User: The target is an HPr(Ser) kinase/phosphorylase N-terminal domain-containing protein from a Clostridiales bacterium: MTVNKAINSLSLEIINLTDGDRNIDGGYTGDLLSWVMGKAFYGDAWITIMSNVNILAVSSLLDFSCIILAENVEISDELKAMAAQKGINLLRSEKSSYTLCTELGKLL
The starting binder is a nanobody: QVQLQESGGGLVQAGGSLRLSCAASGSSISRSRMGWYRQAPGKEREFVAAIFGGGGTLYADSVKGRFTISRDNAKNTVYLQMNSLKPEDTAVYYCAVYLRGRPLYEYWGQGTQVTVSS

This is the structural model for those sequences.
């Protein structure tokens, strides 16, 4: 399962796509940075409603496959620019975190 | 099954240095979160340092600037370089690896004693 395949299967909006061939090794959902840092894994697709720039730092630290922003949360120009600068696959969906987890889980 | 073997502990004078090693077998640690923890007698085990799958690192405030965690993927080994050691660093040091699973698979080494004399 690649980021490109997930984009197509889940109809994800592309905010920034640096490496669509990156493998999705798993998924994690969470909206507390300390929990994400302690529990998520290398190669996870991270489903979250947080849209501040700190999510990019956490993604770089753990080397996530992508970030999927749920519930059509607002995305600042700064976040988009920094995702491109850091080479982070940043995606968005109108769906809830629960729905995204369920649908992504079927693909993995 | 992952097995972790710590080494490099011992007795050292305050101000001295030690390098701890944690060799892993049974699985690659190249993309895994690895951590060092320590436990002094009568105290809770406390976090020392972590290296994440992306190569980023995190340190406890008490060791920042003195300790460095690193990973050698070819040797499947994580290191803790400990400089400017203090008597309060005296503890059994444990390495841990966290592997994907539900729940998360957590593996610990047996520990290595570090004793810092004044």
């Amino acid at each position: 399962m690649t980021v490109n395949k997930a984009i197509n299967s889940l109809s994800l909006e592309i905010i920034n796509l640096t490496d669509g061939d990156r493998n999705i090794d798993g998924g994690y959902t969470g909206d507390l940075l300390s929990w994400v840092m302690g529990k998520a894994f290398y190669g996870d697709a991270w489903i979250t409603i947080m849209s501040n720039v700190n999510i990019l730092a956490v993604s770089s630290l753990l080397d996530f496959s992508c970030i999927i922003l749920a519930e059509n949360v607002e995305i600042s120009d700064e976040l988009k620019a920094m995702a491109a600068q850091k080479g982070i696959n940043l995606l968005r969906s109108e769906k809830s975190s629960y729905t995204l987890c369920t649908e992504l889980g079927k693909l993995l | 099954q992952v097995q972790l073997q710590e080494s490099g502990g011992g007795l050292v004078q305050a101000g001295g240095s030690l390098r701890l090693s944690c060799a892993a077998s049974g699985s690659s640690i190249s993309r895994s979160r690895m951590g060092w923890y320590r436990q002094a007698p009568g105290k809770e085990r406390e976090f020392v340092a972590a290296i994440f799958g992306g190569g980023g690192t995190l340190y406890a405030d008490s060791v920042k600037g003195r300790f460095t965690i690193s990973r050698d993927n070819a040797k499947n080994t994580v290191y803790l370089q400990m400089n400017s050691l203090k008597p309060e660093d005296t503890a059994v040091y444990y390495c841990a690896v966290y592997l994907r699973g539900r729940p998360l698979y957590e593996y610990w080494g047996q520990g290595t004693q570090v004793t810092v004399s004044s």
Where do they meet?

Advisor: The site includes the target's helical Met37, Gly38, Lys39, Leu61 and Leu62, loop residues Asp25 and Ala40 through Gly43, and strand residue Asp44. The nanobody, numbered sequentially, approaches with all three CDR loops. Both the structures and the verdicts on binding come from computation, not measurement. Every mutation is in the nanobody, the contact partners named are the target's, and the parent is the best design so far.

User: In CDR1, Arg31 hydrogen-bonds and packs with target Tyr42. In CDR2, Gly53 grazes Tyr42, Leu61 and Leu62, while Gly54 makes a backbone-to-backbone hydrogen bond with Leu61. Would Arg31→Thr, Gly53→Met and Gly54→Asn together be a step backward?

Advisor: Yes, predicted binding worsens. No reliable pose emerges, so new contacts are unknown. Lost reach at 31 or crowding in CDR2 could be responsible.

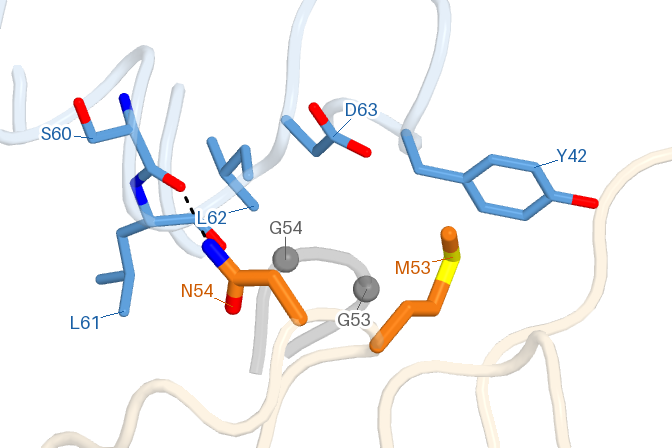
Gly53→Met and Gly54→Asn near target Tyr42 and Leu61, with old side chains gray, new ones orange and target residues blue. In every panel, a dashed line is a polar contact in that particular model; only those that persist from model to model count as bonds in the text.

User: CDR3's Leu104 rests against target Phe41. Is a mutant with Arg31→Asn, Gly53→Lys and Leu104→Pro an upgrade or a downgrade?

Advisor: A predicted downgrade, with uncertain placement. Asparagine may fall short of Tyr42, or lysine may fit poorly, but the effects cannot be separated.

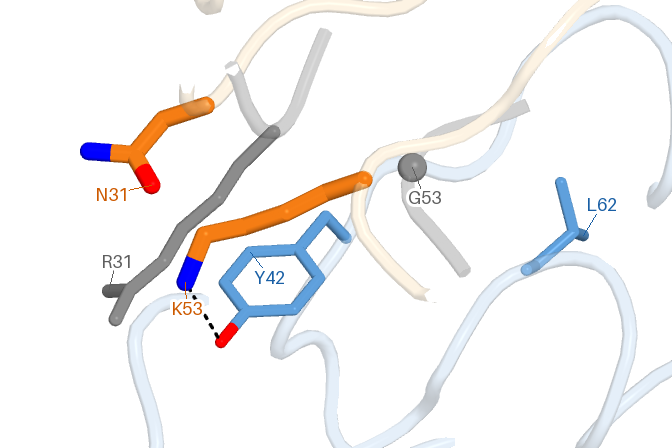
Arg31→Asn and Gly53→Lys near target Tyr42 and Leu62.

User: CDR2's Phe52 packs against target Met37, Leu61 and Leu62. CDR3's Arg100 lies against Asp25 and Phe41, hydrogen-bonds to Tyr42's backbone and forms a salt bridge with Asp44. Any benefit from Arg31→Phe, Phe52→Trp and Arg100→Ala?

Advisor: None, the combination is a predicted liability. Its pose is unresolved. Alanine cannot supply arginine's polar bonds, though either new ring might also hurt.

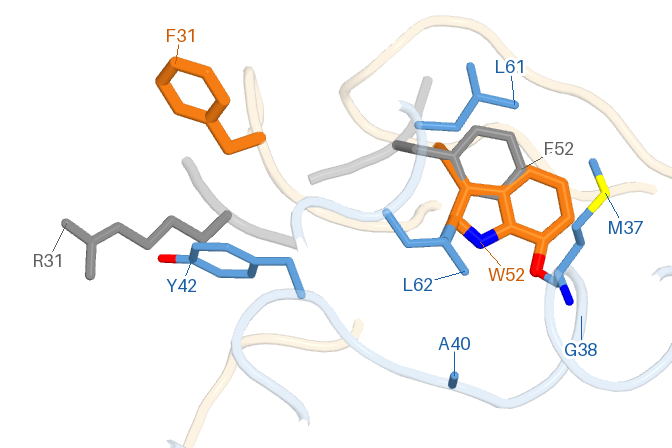
Arg31→Phe and Phe52→Trp near target Met37, Tyr42, Leu61 and Leu62.

User: Rank Arg100→Tyr alone, at that salt-bridging position, against the parent.

Advisor: The parent is predicted to bind more strongly, and the mutant has no dependable pose. Tyrosine offers bulk and a hydroxyl but no positive charge, which probably matters beside the target's Asp25 and Asp44.

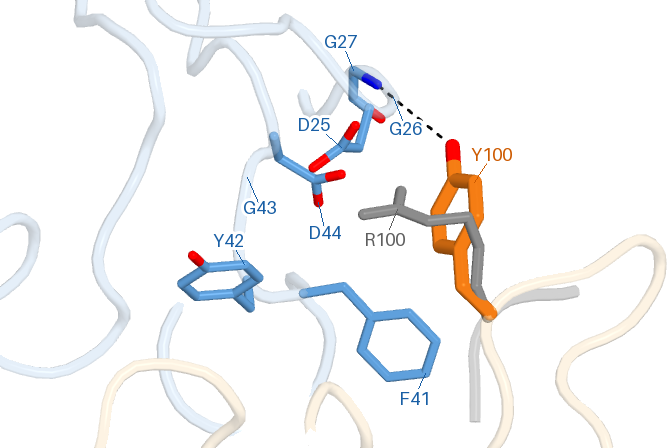
Arg100→Tyr near target Asp25, Phe41, Tyr42 and Asp44.

User: Evaluate Leu104→Pro alone, at the contact with target Phe41.

Advisor: It is predicted to outperform the parent and is carried forward. Proline still packs against Phe41, and its ring may steady CDR3. That suggests the earlier mutant containing it suffered from its changes at 31 or 53.

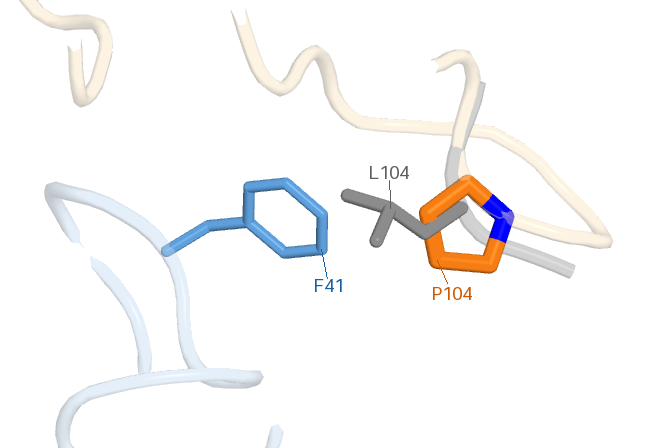
Leu104→Pro beside target Phe41.

User: Would Gly54→Ile, where the backbone bonds to target Leu61, be a step backward?

Advisor: Yes, modelled binding weakens, with no trustworthy placement. Glycine permits close approach and unusual backbone angles, and branched isoleucine may prevent both.

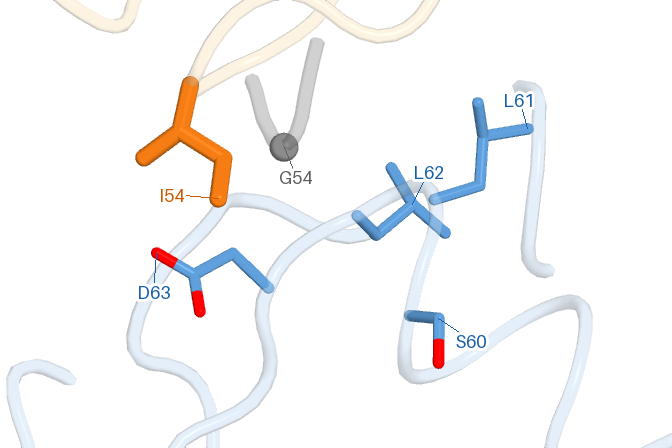
Gly54→Ile near target Leu61, Leu62 and Asp63.

User: The nanobody's Ser30 and Tyr105 have no lasting target contact, while Phe52 covers Met37, Leu61 and Leu62. Is Ser30→Arg with Phe52→Tyr and Tyr105→Ser an upgrade or a downgrade?

Advisor: A computed upgrade, and all three enter the parent. Tyr52 keeps the leucine packing and hydrogen-bonds to Met37's backbone, while Arg30 and Ser105 still lack steady partners. The new bond is a plausible explanation, but its contribution is not isolated.

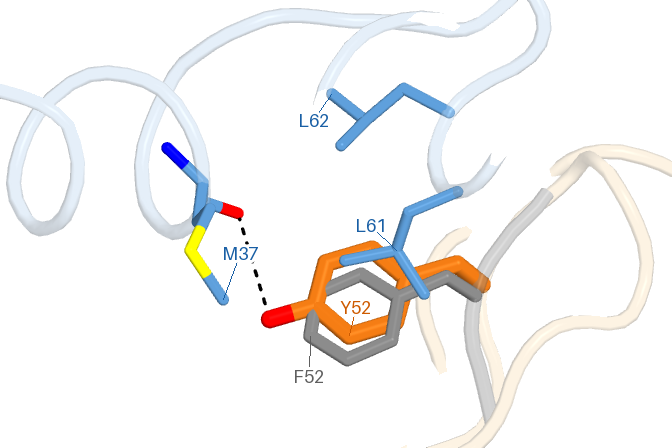
Phe52→Tyr beside target Met37, Leu61 and Leu62.

User: Gly53 brushes target Tyr42 and Leu61, Gly55 brushes Leu61, and Arg100 still pairs with Asp44. Any benefit from Gly53→Glu, Gly55→Arg and Arg100→Ala?

Advisor: None, predicted binding falls sharply and the pose is uncertain. Removing the salt bridge is one suspect, and putting charged side chains beside a leucine is another.

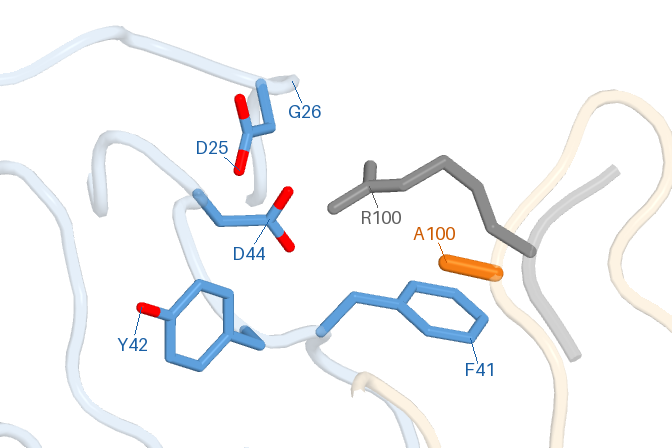
Arg100→Ala, overlaid on the parent's pose, near target Asp25, Phe41 and Asp44.

User: The nanobody's Thr57 and Leu58 lightly touch target Leu61 and Met37, respectively, and Pro104 meets Phe41. Rank Thr57→Lys, Leu58→Phe and Pro104→Ile together against the parent.

Advisor: The parent is predicted to bind far more strongly. Yet Lys57 still grazes Leu61, Phe58 packs against Met37, and Ile104 against Phe41. These contacts do not explain the drop, though losing proline's rigidity might contribute.

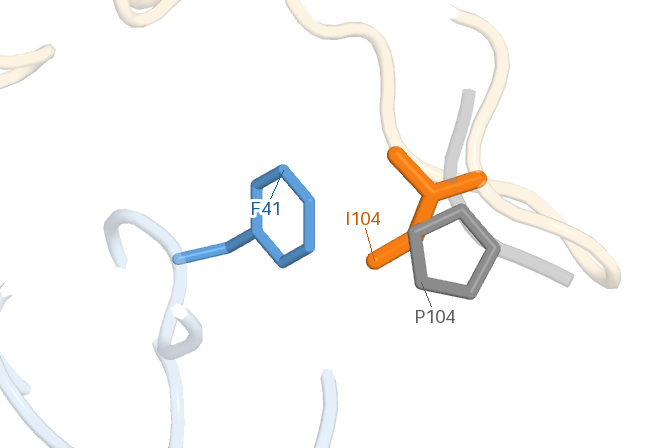
Pro104→Ile beside target Phe41.

User: Evaluate Tyr52→Ile, replacing the ring that bonds to target Met37 and covers both leucines.

Advisor: It is expected to underperform the parent badly, and no convincing pose appears. Hydrophobicity alone seems insufficient here, perhaps because isoleucine lacks the reach and flat face of phenylalanine or tyrosine.

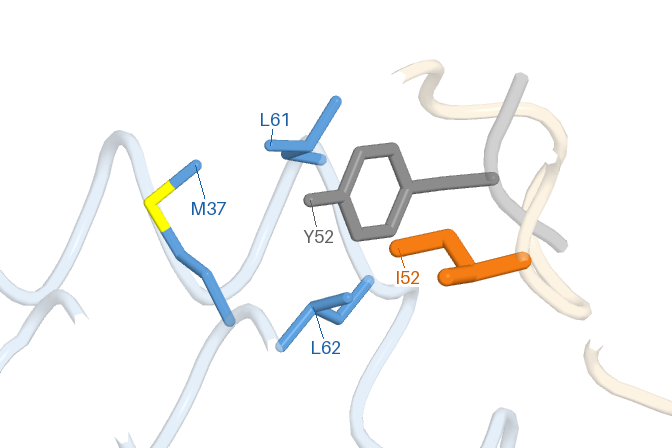
Tyr52→Ile near target Met37, Leu61 and Leu62.

User: CDR3's Tyr98 packs against target Lys39 and Phe41. Would Tyr98→Arg, with Tyr52→Phe and Gly53→Ser by the leucines, be a step backward?

Advisor: No, in the predictions it is more like standing still, so the parent stays. Phe52 keeps the packing without the Met37 hydrogen bond. Ser53 contacts Tyr42 and bonds to Leu62's backbone. Arg98 retains both packing partners and bonds to Lys39's backbone, but brings like charges together. The nanobody's Arg33 also loses its hydrogen bond and packing with target Gly38. Gains and losses may cancel.

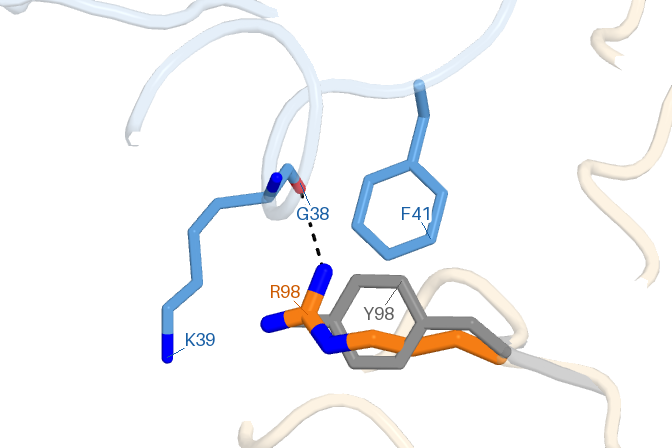
Tyr98→Arg near target Gly38, Lys39 and Phe41.

User: Leu99 skims target Phe41, Arg31 holds Tyr42, and Arg100 pairs with Asp44. Is Arg31→Phe with Leu99→Thr and Arg100→Met an upgrade or a downgrade?

Advisor: A large predicted downgrade, without a settled pose. Methionine is long but uncharged, which fits a need for charge at 100, although the other mutations may share the blame.

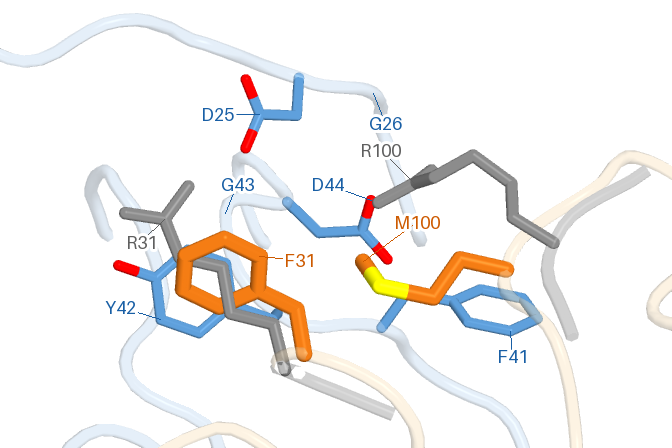
Arg31→Phe and Arg100→Met, overlaid on the parent's pose, near target Phe41, Tyr42 and Asp44.

User: CDR1's Arg33 bonds to target Gly38's backbone, while Tyr98 and Leu99 border Phe41. Any benefit from Arg33→Glu, Tyr98→Phe and Leu99→Phe?

Advisor: None, they are a heavy predicted liability, and placement is unreliable. Glutamate cannot donate a hydrogen bond to a backbone carbonyl as arginine can, making it a plausible but unproven cause.

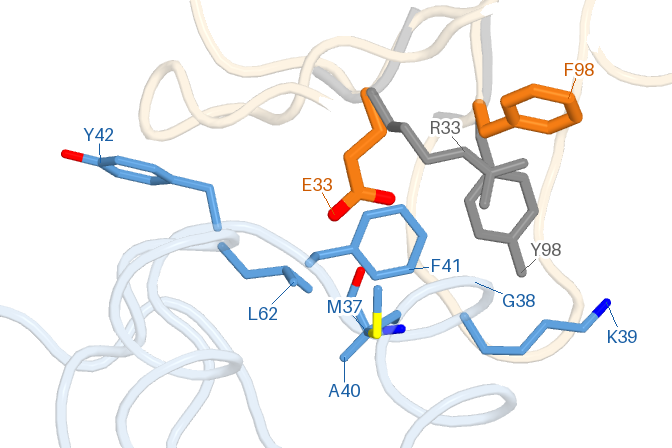
Arg33→Glu and Tyr98→Phe, overlaid on the parent's pose, near target Gly38, Lys39 and Phe41.

User: Rank Arg31→Trp, Tyr52→Leu and Tyr98→Trp against the parent, whose residues there engage target Tyr42, the Met37 patch and Lys39/Phe41, respectively.

Advisor: The parent is far stronger by prediction, and the mutant's pose is undetermined. Leucine may share isoleucine's shortcomings at 52, and either tryptophan could crowd the interface.

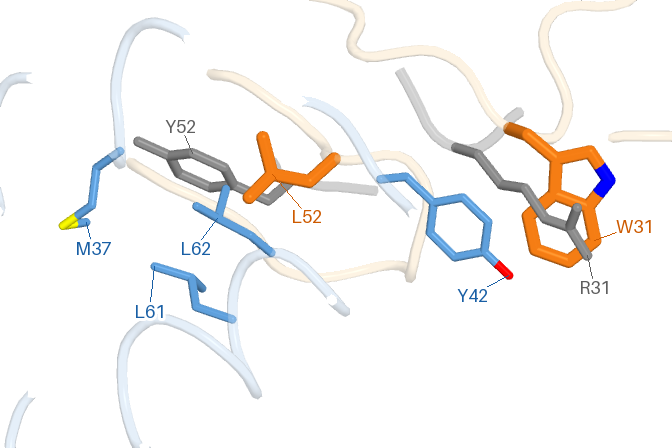
Arg31→Trp and Tyr52→Leu near target Met37, Tyr42, Leu61 and Leu62.

User: The nanobody's Met34 has no stable target contact, Tyr98 lies against Lys39 and Phe41, and Leu99 skims Phe41. Evaluate Met34→Leu, Tyr98→Phe and Leu99→Gln.

Advisor: This mutant is predicted to outperform the parent by a wide margin and replaces it. Leu34 has no steady partner, and Phe98 and Gln99 only graze Phe41. Elsewhere, Arg33 loses its packing on Gly38 but gains a hydrogen bond to Ala40's backbone, and Leu58 now packs against Met37. The gain may come indirectly from the loops reseating, and no single mutation can be credited.

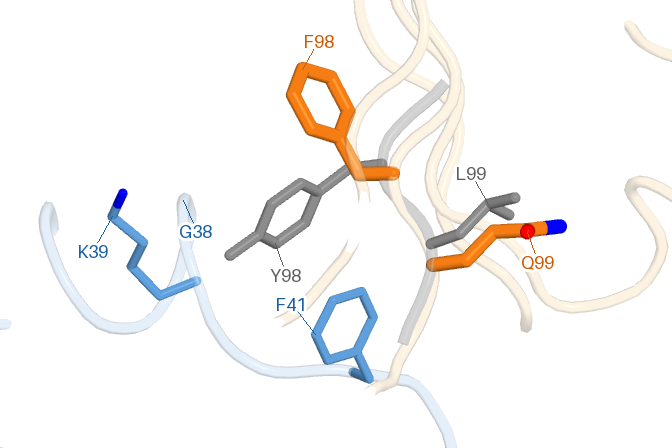
Tyr98→Phe and Leu99→Gln near target Gly38, Lys39 and Phe41.

User: Arg31 now only packs against target Tyr42, Gly53 grazes it, and Arg100 keeps its bonds. Would Arg31→Ile, Gly53→Phe and Arg100→Ile be a step backward?

Advisor: Yes, modelled binding worsens greatly, with no credible pose. The charge facing Asp44 is gone again, and phenylalanine may overfill position 53.

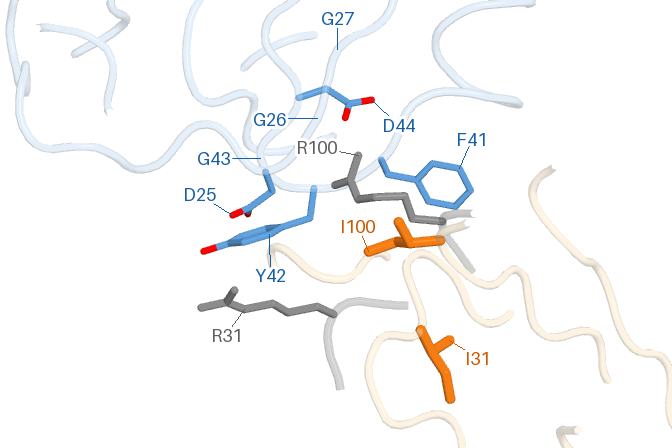
Arg31→Ile and Arg100→Ile, overlaid on the parent's pose, near target Asp25, Tyr42 and Asp44.

User: Gly53 and Gly54 now skim target Tyr42, Gly54 also skims Asp63, and Phe98 brushes Phe41. Is Gly53→Ala with Gly54→Leu and Phe98→Leu an upgrade or a downgrade?

Advisor: A steep computed downgrade, with placement unclear. Leucine at 54 is a reasonable suspect given the isoleucine result, though the other changes remain untested individually.

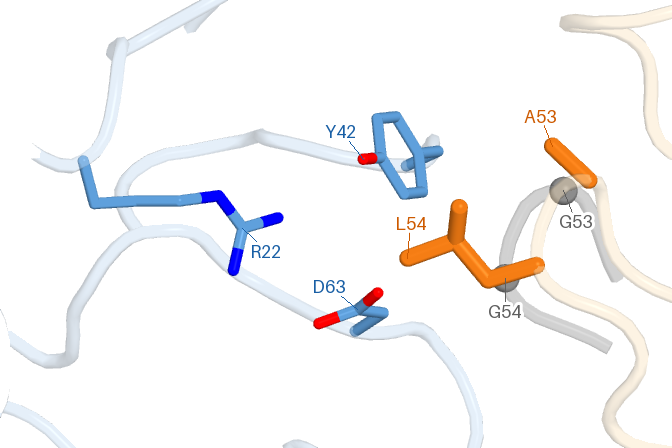
Gly53→Ala and Gly54→Leu, overlaid on the parent's pose, near target Tyr42 and Asp63.

User: Tyr52 holds the target's Met37 patch, Gly54 borders Asp63, and Arg100 pairs with Asp44. Any benefit from Tyr52→Gly, Gly54→Ala and Arg100→Tyr?

Advisor: None, predicted binding is far weaker and no firm pose emerges. The mutant discards the ring at 52 and repeats a mutation at 100 that hurt alone, so alanine's own effect is unknown.

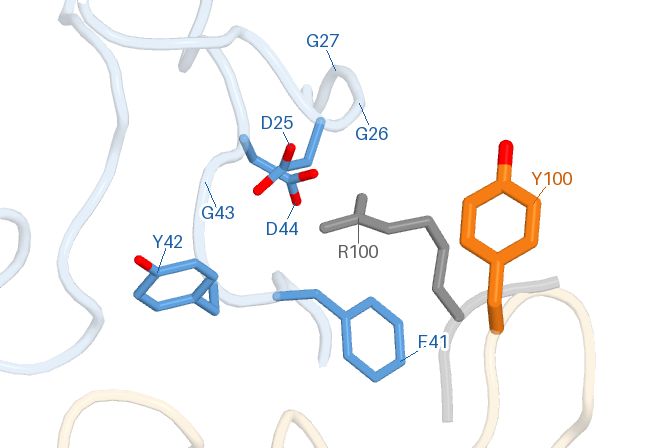
Arg100→Tyr, overlaid on the parent's pose, near target Asp25, Phe41 and Asp44.

User: Which design comes out best, and what does this target want?

Advisor: The best design is: QVQLQESGGGLVQAGGSLRLSCAASGSSIRRSRLGWYRQAPGKEREFVAAIYGGGGTLYADSVKGRFTISRDNAKNTVYLQMNSLKPEDTAVYYCAVFQRGRPPSEYWGQGTQVTVSS
It carries Ser30→Arg, Met34→Leu, Phe52→Tyr, Tyr98→Phe, Leu99→Gln, Leu104→Pro and Tyr105→Ser. It is predicted to bind far better than the start, with a confidently modelled interface.

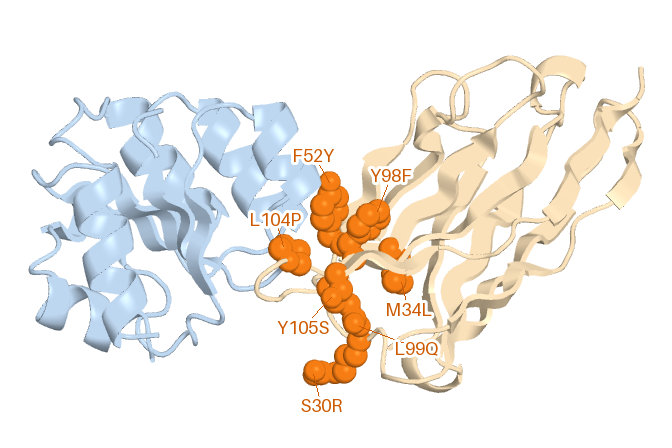
The final complex, with the target pale blue, the binder pale orange and side chains differing from the start as orange spheres.

The predictions favor arginine at binder position 100, pairing with target Asp44, bonding to Tyr42's backbone and packing against Asp25 and Phe41. They favor tyrosine or phenylalanine at 52 over Met37, Leu61 and Leu62, with Leu58 alongside, and proline at 104 against Phe41. Arg31 against Tyr42 and Arg33 bonding to the Gly38 and Ala40 backbones also seem worth keeping, though neither is tested alone.

Position 54 appears best left as glycine and 53 kept small, with serine tolerated in combination. The predictions discourage removing the charge at 100, losing the aromatic ring at 52, and adding bulk to the CDR2 glycines.